# Mutating an antibody Fv against a clostridial holo-[acyl-carrier-protein] synthase

Target, holo-[acyl-carrier-protein] synthase from Clostridia: MLIGADILDLERIKIIERKKSILCRLFTPLELESTVKLNYREKIITLGSMLAAKEAVAKALGTGFTDTIGTQDIQIIINENGERKIEFLNTAKSFADELGVTEAHLTIDTENKLVVALVALERGFFI

Starting Fv: VH: QVQLQQSGPDVVRPGVSVKISCKGSGYTFTDNAIHWVKQSHAKSLEWIGVIHPSVDLIKYNQKFKGKAAITVDKSSSTAYLELARLTSEDSAIYYCASSDNNGPLDYWGQGTSVTVSS VL: DIVLTQSPATLSVTPGDSVSLSCRASQTIEDRLHWYQQKSHESPRLLIKYATELESGIPSRFSGSGSGTDFTLSINSVETEDFGMYFCQQNMLLPFTFGAGTKLELK

The two are predicted to dock like this:
Amino acid sequence: MLIGADILDLERIKIIERKKSILCRLFTPLELESTVKLNYREKIITLGSMLAAKEAVAKALGTGFTDTIGTQDIQIIINENGERKIEFLNTAKSFADELGVTEAHLTIDTENKLVVALVALERGFFI
Amino acid sequence: QVQLQQSGPDVVRPGVSVKISCKGSGYTFTDNAIHWVKQSHAKSLEWIGVIHPSVDLIKYNQKFKGKAAITVDKSSSTAYLELARLTSEDSAIYYCASSDNNGPLDYWGQGTSVTVSS
Amino acid sequence: DIVLTQSPATLSVTPGDSVSLSCRASQTIEDRLHWYQQKSHESPRLLIKYATELESGIPSRFSGSGSGTDFTLSINSVETEDFGMYFCQQNMLLPFTFGAGTKLELK
Repeated sequence: MLIGADILDLERIKIIERKKSILCRLFTPLELESTVKLNYREKIITLGSMLAAKEAVAKALGTGFTDTIGTQDIQIIINENGERKIEFLNTAKSFADELGVTEAHLTIDTENKLVVALVALERGFFI
Repeated sequence: QVQLQQSGPDVVRPGVSVKISCKGSGYTFTDNAIHWVKQSHAKSLEWIGVIHPSVDLIKYNQKFKGKAAITVDKSSSTAYLELARLTSEDSAIYYCASSDNNGPLDYWGQGTSVTVSS
Repeated sequence: DIVLTQSPATLSVTPGDSVSLSCRASQTIEDRLHWYQQKSHESPRLLIKYATELESGIPSRFSGSGSGTDFTLSINSVETEDFGMYFCQQNMLLPFTFGAGTKLELK
């Protein structure tokens, strides 16, 4: 079991949200599209949740963000039910497979102006 | 550079409808939202609604539901505002304006004058 | 709907004067308040975004301040090209709304 956590101040997200170039660097196109329908407060919380989750994943992998594994390589999917899932892309996919990751668990809590993300990555054996 | 080119002025009689176009250029059309704004002869500005072409999402000011219909043709990079059952209260200048990321209205079309005369 | 109240309705000045235009929101909009200038026979033009950020290409004599409910647009040493209408606009909550505007005119 690999574990990572992150705490993020939503006031940082308000600054980031104003700058399209920063948003496009930190979030995938799919993640950004998912925020278009949201009002301002919902958008800030959602972007903060995604970024905190990405950072928690990078910590759980043991790498943090590097030249090889960046924010674009970890995608957070929010389905119609509000359920949040981790998708490993590109080099992060290869690295997670090398570590034997079989399942990823994500828990996010928001209180006041903070977001907390907890990630647990299950590992398995292949015979 | 973002540019928004609107269709020319219309003078119409009450009860008909008009359709105003707004062609975007100088950017990837689906990257920005297109807003419509009414400016009456009293100089007041009213937000009509927005279309997000990337996800086909449309939101209206409730005041304009049933009056205004916003559509888009992505292949021609053109947004449209249709105004139905026109009355003298609909006589105004109508602007399209773009925003990125639900930001401020940073680029505006030249405006389209609609005059409803009896 | 969030009501934006601009004052004064008209401001008559001589070039070189410094002025302040007020915009007050009916509820907090944090810093989601933007200022537009509209000269005669022109489209509106974005001046100030997020209450305090000067838009690229706008002269530095323009500045914005405030947050929450009370906002101010300041023009230091008004020039003849500055005459026209000034509107505030909020994008915190739908529907987005504008103030009624302040007319800046030659005394």

The site comprised helical residues between Lys14 and Lys20, and a stretch from Glu33 to Lys43 with a short loop at 37–39. The starting heavy chain (HC) packed around Val36 and reached Glu17, Lys20 and Lys43. The light chain (LC) formed salt bridges with Lys14, Glu17 and Arg18 and lay against Tyr40 and Arg41.

Binder residues carry an HC or LC prefix, unprefixed residues are the target's, and numbering is sequential along each chain. All structures and binding effects came from computation rather than experiment.

## Round 1: HC D31T, LC Y50V

HC D31T with LC Y50V greatly reduced predicted binding. LC Tyr50 had rested against Arg18, while HC Asp31 only grazed Lys20. No reliable pose emerged, but valine probably could not cover the arginine as a ring did.

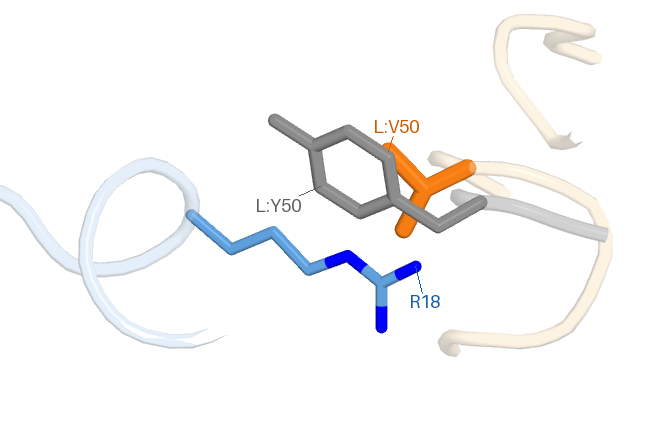
LC Y50V beside Arg18, with the old side chain gray, the new one orange and the target blue. Here and below, any dashes link polar atoms that lie close in one sampled model; the text counts only contacts that most of the models share.

## Round 2: HC H52V, LC E30G

With HC H52V and LC E30G, computed binding went down sharply, and the Fv could not be placed with confidence. HC His52 had contacted Val36, and LC Glu30 had paired with Lys14, a salt bridge that glycine cannot make.

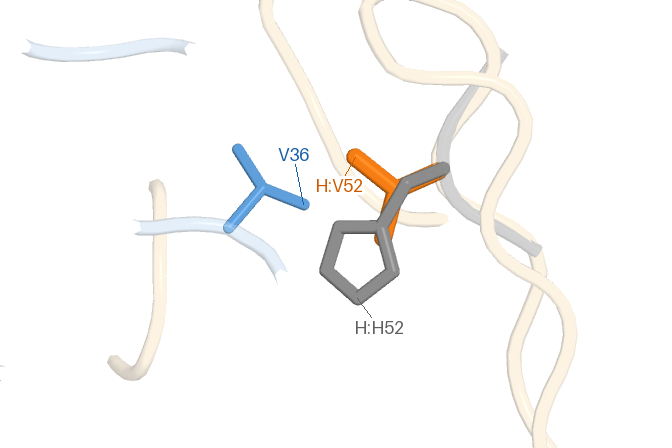
HC H52V near Val36, overlaid on the earlier pose.

## Round 3: HC V55L, LC D31N

HC V55L and LC D31N left predicted binding much reduced and the pose uncertain. Leucine may have crowded Glu33 and Val36, where HC Val55 had fitted, while asparagine lacked the charge that LC Asp31 had offered Arg18.

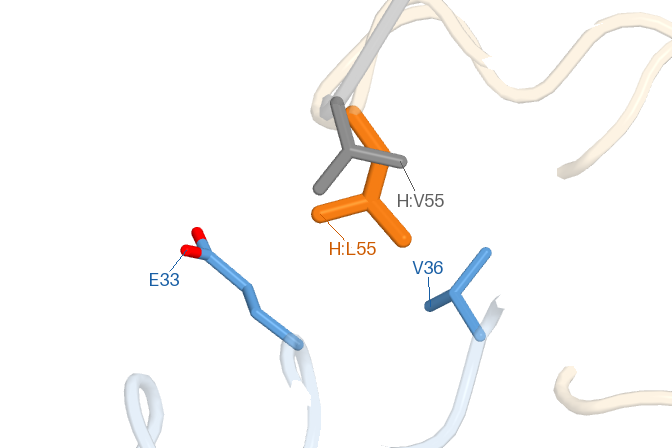
HC V55L with Glu33 and Val36, overlaid on the earlier pose.

## Round 4: HC N101M, LC Y50Q

Computed binding went down with HC N101M and LC Y50Q. Methionine could not reproduce the side-chain hydrogen bond from HC Asn101 to the Glu17 backbone, and glutamine offered Arg18 no ring. Without a dependable pose, both explanations remained tentative.

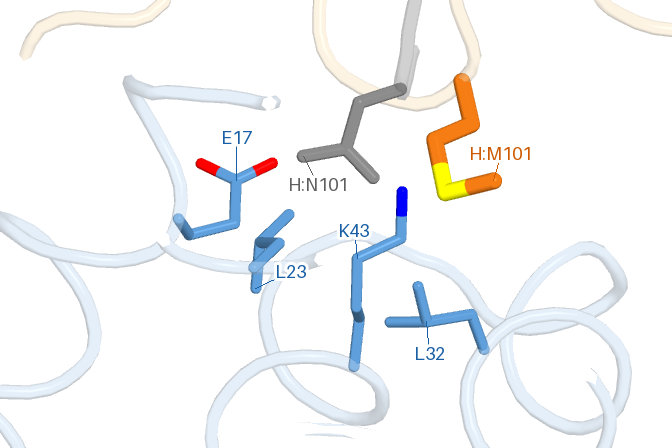
HC N101M among Glu17, Leu23, Leu32 and Lys43.

## Round 5: HC H52F, HC N101D, LC R32D, LC E53N

Together, HC H52F, HC N101D, LC R32D and LC E53N reduced predicted binding severely. The original residues had supplied Val36 packing, backbone hydrogen bonding and salt bridges to Glu17 and Arg18. The pose was unresolved, but two new carboxylates near Glu17 plausibly caused repulsion.

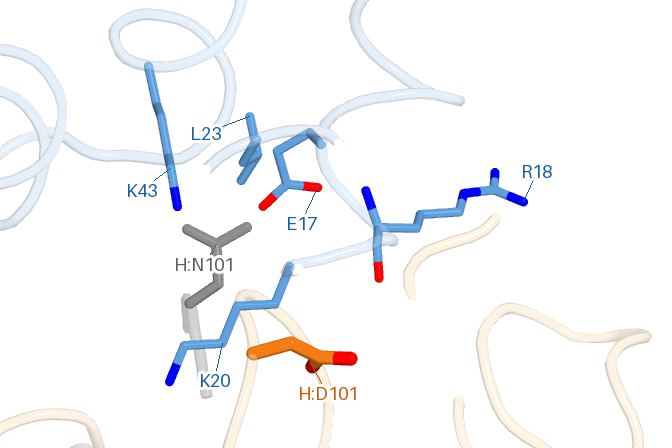
HC N101D near Glu17, Arg18, Lys20 and Lys43, overlaid on the earlier pose.

## Round 6: LC D31A, LC Y50H

LC D31A plus LC Y50H sent computed binding far down, with no trustworthy pose. Both positions had held Arg18, one by charge and one by packing, so that grip was probably weakened twice over.

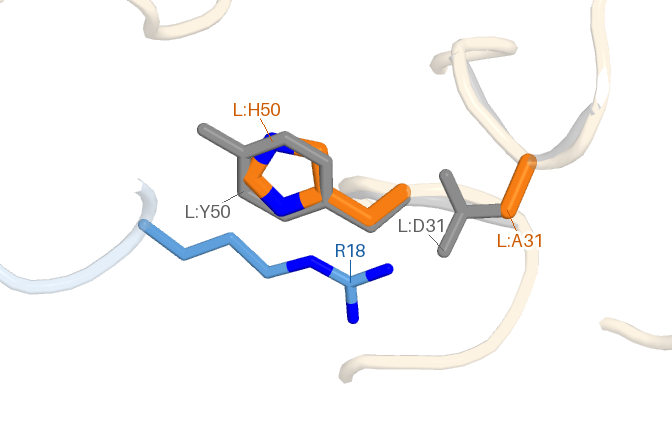
LC Y50H and LC D31A around Arg18, overlaid on the earlier pose.

## Round 7: HC N102H, LC M92L

HC N102H with LC M92L improved predicted binding, and this variant replaced the starting Fv as the working design. HC Asn102 had only brushed the target, whereas histidine hydrogen-bonded to the Leu38 backbone and leaned on Lys43. LC Leu92 kept methionine's contacts with Tyr40 and Arg41. The pair apparently outweighed two losses: the HC Asn101 backbone bond to Lys43 and the LC Arg32 bridge to Glu17.

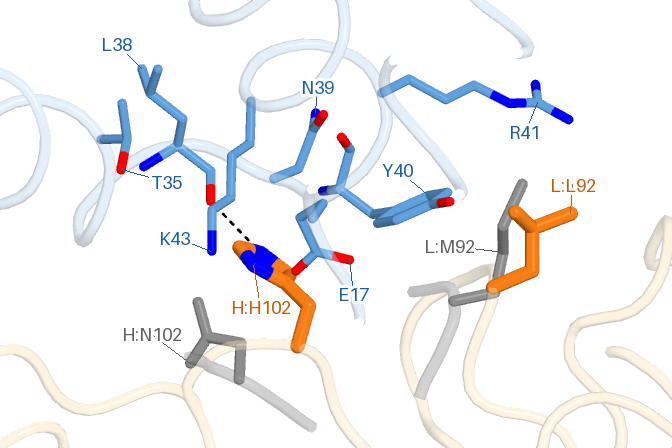
HC N102H and LC M92L with Leu38, Tyr40, Arg41 and Lys43.

## Round 8: HC S54R, HC L57M, LC D31S, LC L92I

Predicted binding was greatly reduced by HC S54R, HC L57M, LC D31S and LC L92I. HC Ser54 had been peripheral, but the two leucines had touched Lys37, Tyr40 and Arg41. With no clear pose, removing the acid that paired with Arg18 was just one likely cause.

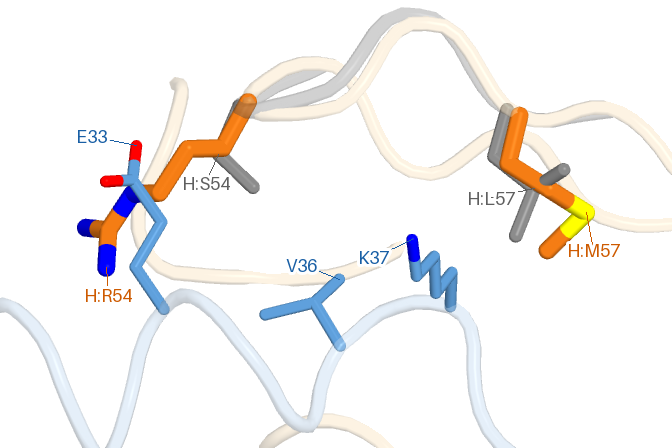
HC L57M and HC S54R near Glu33, Val36 and Lys37, overlaid on the earlier pose.

## Round 9: LC Y50W, LC L92F

After LC Y50W and LC L92F, computed binding went down steeply. The larger side chains may not have fitted where their predecessors met Arg18, Tyr40 and Arg41, though the model was too uncertain to tell.

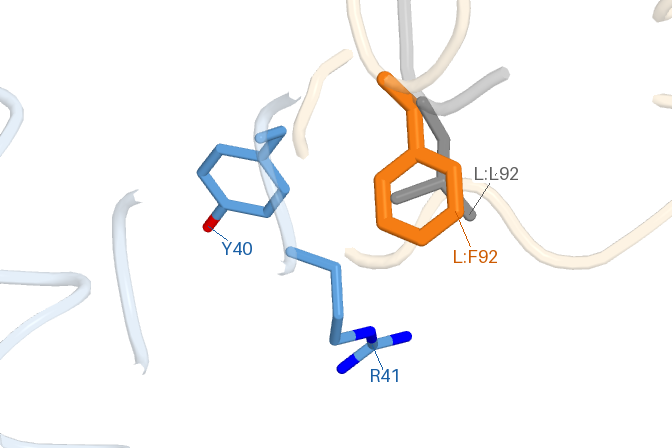
LC L92F beside Tyr40 and Arg41.

## Round 10: HC N101T, LC D31E, LC R32T, LC Y50T

Combining HC N101T, LC D31E, LC R32T and LC Y50T strongly reduced predicted binding and gave no settled pose. HC Asn101 had little contact by then. Glutamate preserved the charge facing Arg18, but the short LC threonines probably sacrificed packing against Tyr40 and Arg18.

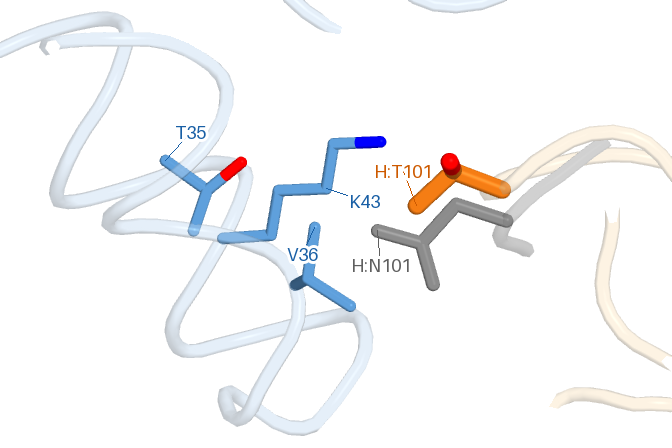
HC N101T near Thr35, Val36 and Lys43, overlaid on the earlier pose.

## Round 11: HC N101T, LC D31N, LC R32T, LC Y50F

HC N101T, LC D31N, LC R32T and LC Y50F drove computed binding far down. The pose was again unreliable. A ring remained available to Arg18, but presumably could not offset neutralizing LC Asp31 and replacing LC Arg32 beside Tyr40.

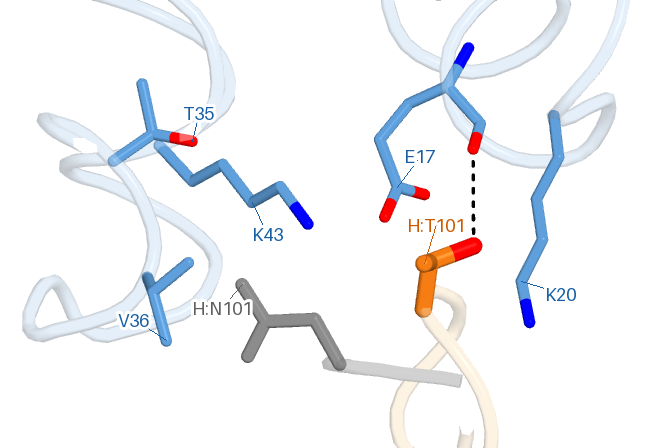
HC N101T among Glu17, Lys20, Thr35, Val36 and Lys43.

## Round 12: HC L57T, LC L93D, LC L94Y, LC F96Y

HC L57T, LC L93D, LC L94Y and LC F96Y greatly improved predicted binding, and all four entered the working design. LC Tyr94 reached Asn39, where leucine had made no lasting contact, and HC Thr57 stayed against Lys37. LC positions 93 and 96 had no persistent target contact before or after. Elsewhere, HC Asn101 regained its backbone bond to Lys43, and LC Glu30 lost a bridge to Arg41. Broader coverage of the target loop may have helped, but no mutation was isolated.

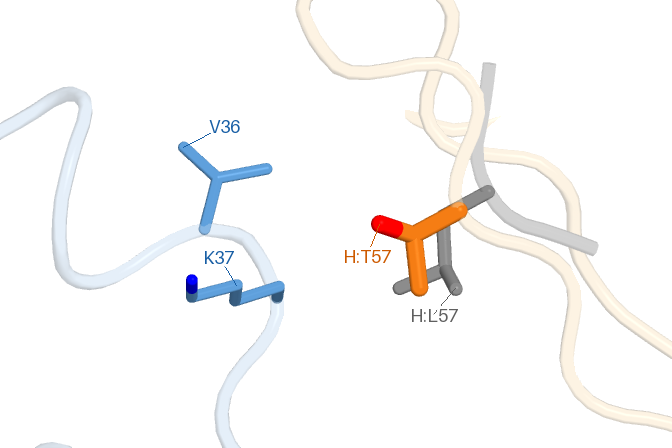
HC L57T beside Val36 and Lys37.

## Round 13: LC R32K, LC Y50D, LC L92W, LC D93E

With LC R32K, LC Y50D, LC L92W and LC D93E, predicted binding was heavily reduced. Lysine and tryptophan still met Tyr40, tryptophan added Arg41, and glutamate skimmed Asn39 and Arg41. However, LC Asp50 let go of Arg18, and HC Asn101 lost its bond to Lys43. Those losses seemingly outweighed new HC His102 bonds to the Thr35 and Val36 backbones.

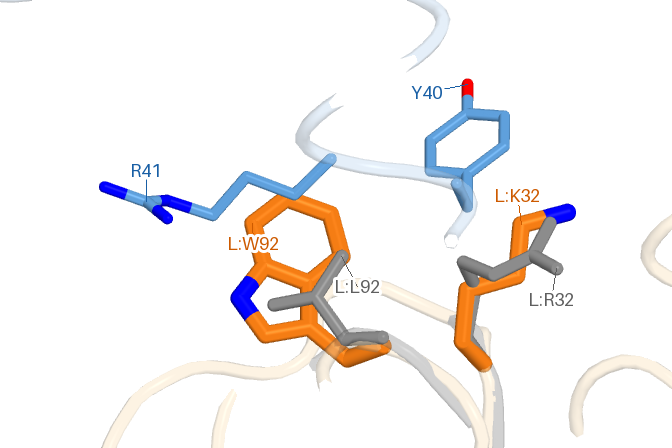
LC R32K and LC L92W by Tyr40 and Arg41, with the old binder overlaid on the new pose.

## Round 14: HC H52F, HC H102N, LC L92S, LC D93L

Computed binding went down sharply with HC H52F, HC H102N, LC L92S and LC D93L. Several contacts appeared, including HC Phe52 with Lys37, LC Leu93 with Arg41, and a backbone bond from LC Ser92 to Tyr40. Yet HC position 102 lost its Leu38 bond, and both it and LC position 92 stopped packing against Tyr40, suggesting that these interactions mattered more.

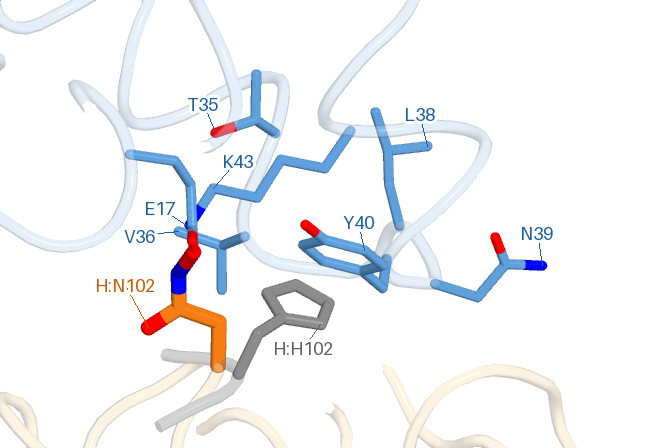
HC H102N with Val36, Leu38, Tyr40 and Lys43.

## Round 15: HC N101P, HC D106E

Computed binding went up with HC N101P and HC D106E, and both joined the working design. Proline kept the backbone bond to Lys43 but gave up Val36 packing, while HC position 106 remained without a stable target contact. The contacts did not explain the gain, although proline may have stiffened CDR-H3 in a suitable shape.

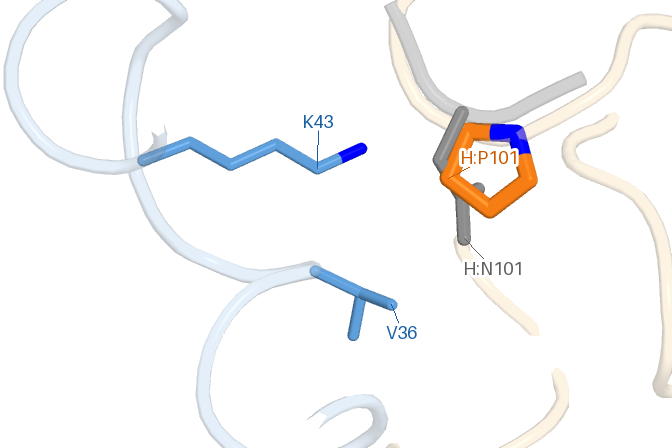
HC N101P near Val36 and Lys43.

## Round 16: HC D100E, LC L92V

HC D100E and LC L92V reduced predicted binding. HC position 100 lost its faint touch on Lys20, and LC Val92 met Arg41 instead of Tyr40. Leaving the tyrosine may have cost more than was gained from an LC Glu53 bridge to Arg18 and an LC Asp93 bond to Asn39.

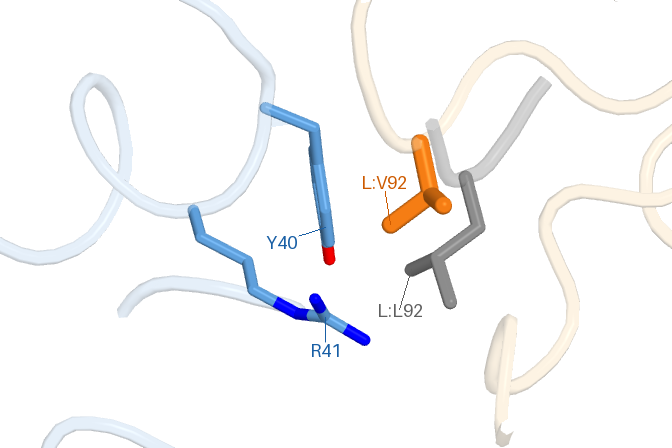
LC L92V beside Tyr40 and Arg41.

## Round 17: LC R32I, LC L92Y

Predicted binding was reduced by LC R32I with LC L92Y. Both new residues contacted Tyr40, and LC Tyr92 added a backbone bond to it. Isoleucine removed a positive charge near Arg18, but also the Glu17 bridge that LC Arg32 had recovered. That loss, along with HC Val55 slipping off Val36, possibly tipped the balance.

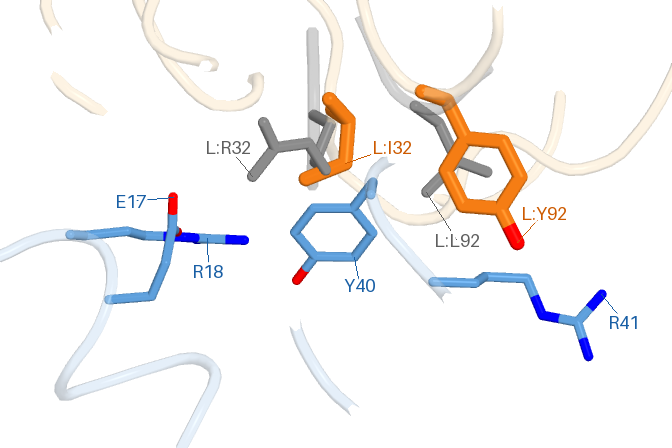
LC R32I and LC L92Y among Glu17, Arg18, Tyr40 and Arg41.

## The resulting design and the target's preferences

The best design came from round 15, with a confidently modelled interface and predicted binding greatly improved over the start. It carried HC L57T, N101P, N102H and D106E, and LC M92L, L93D, L94Y and F96Y.

Final Fv: VH: QVQLQQSGPDVVRPGVSVKISCKGSGYTFTDNAIHWVKQSHAKSLEWIGVIHPSVDTIKYNQKFKGKAAITVDKSSSTAYLELARLTSEDSAIYYCASSDPHGPLEYWGQGTSVTVSS VL: DIVLTQSPATLSVTPGDSVSLSCRASQTIEDRLHWYQQKSHESPRLLIKYATELESGIPSRFSGSGSGTDFTLSINSVETEDFGMYFCQQNLDYPYTFGAGTKLELK

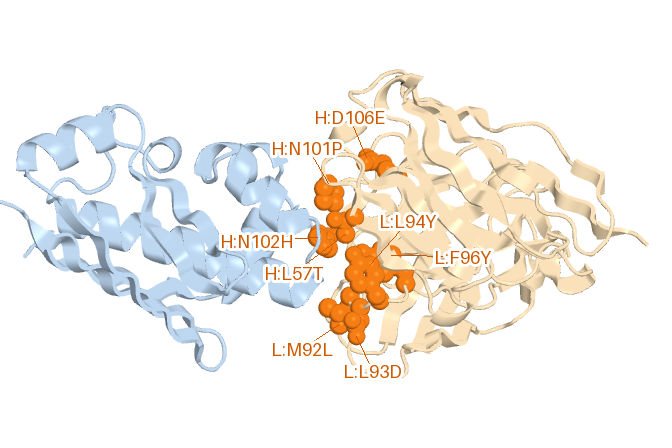
The whole complex, with the target pale blue, the binder pale orange and side chains changed from the start as orange spheres.

Because mutations always came in groups, the preference at each position was an inference. On the charged helix, the predictions favored complementary partners: LC Glu30 for Lys14, LC Arg32 for Glu17, and LC Asp31 with the LC Tyr50 ring for Arg18. Along the other stretch, they favored HC His52, HC Val55 and HC Thr57 packed over Glu33, Val36 and Lys37, an aromatic LC Tyr94 against Asn39, and a medium-sized aliphatic LC Leu92 against Tyr40. In CDR-H3, they favored HC His102, whose polar ring both packed and hydrogen-bonded, next to HC Pro101 with its backbone bonded to Lys43.

The predictions argued against removing those charges, replacing LC Tyr50 even with another ring, or trading Tyr40 packing for extra hydrogen bonds.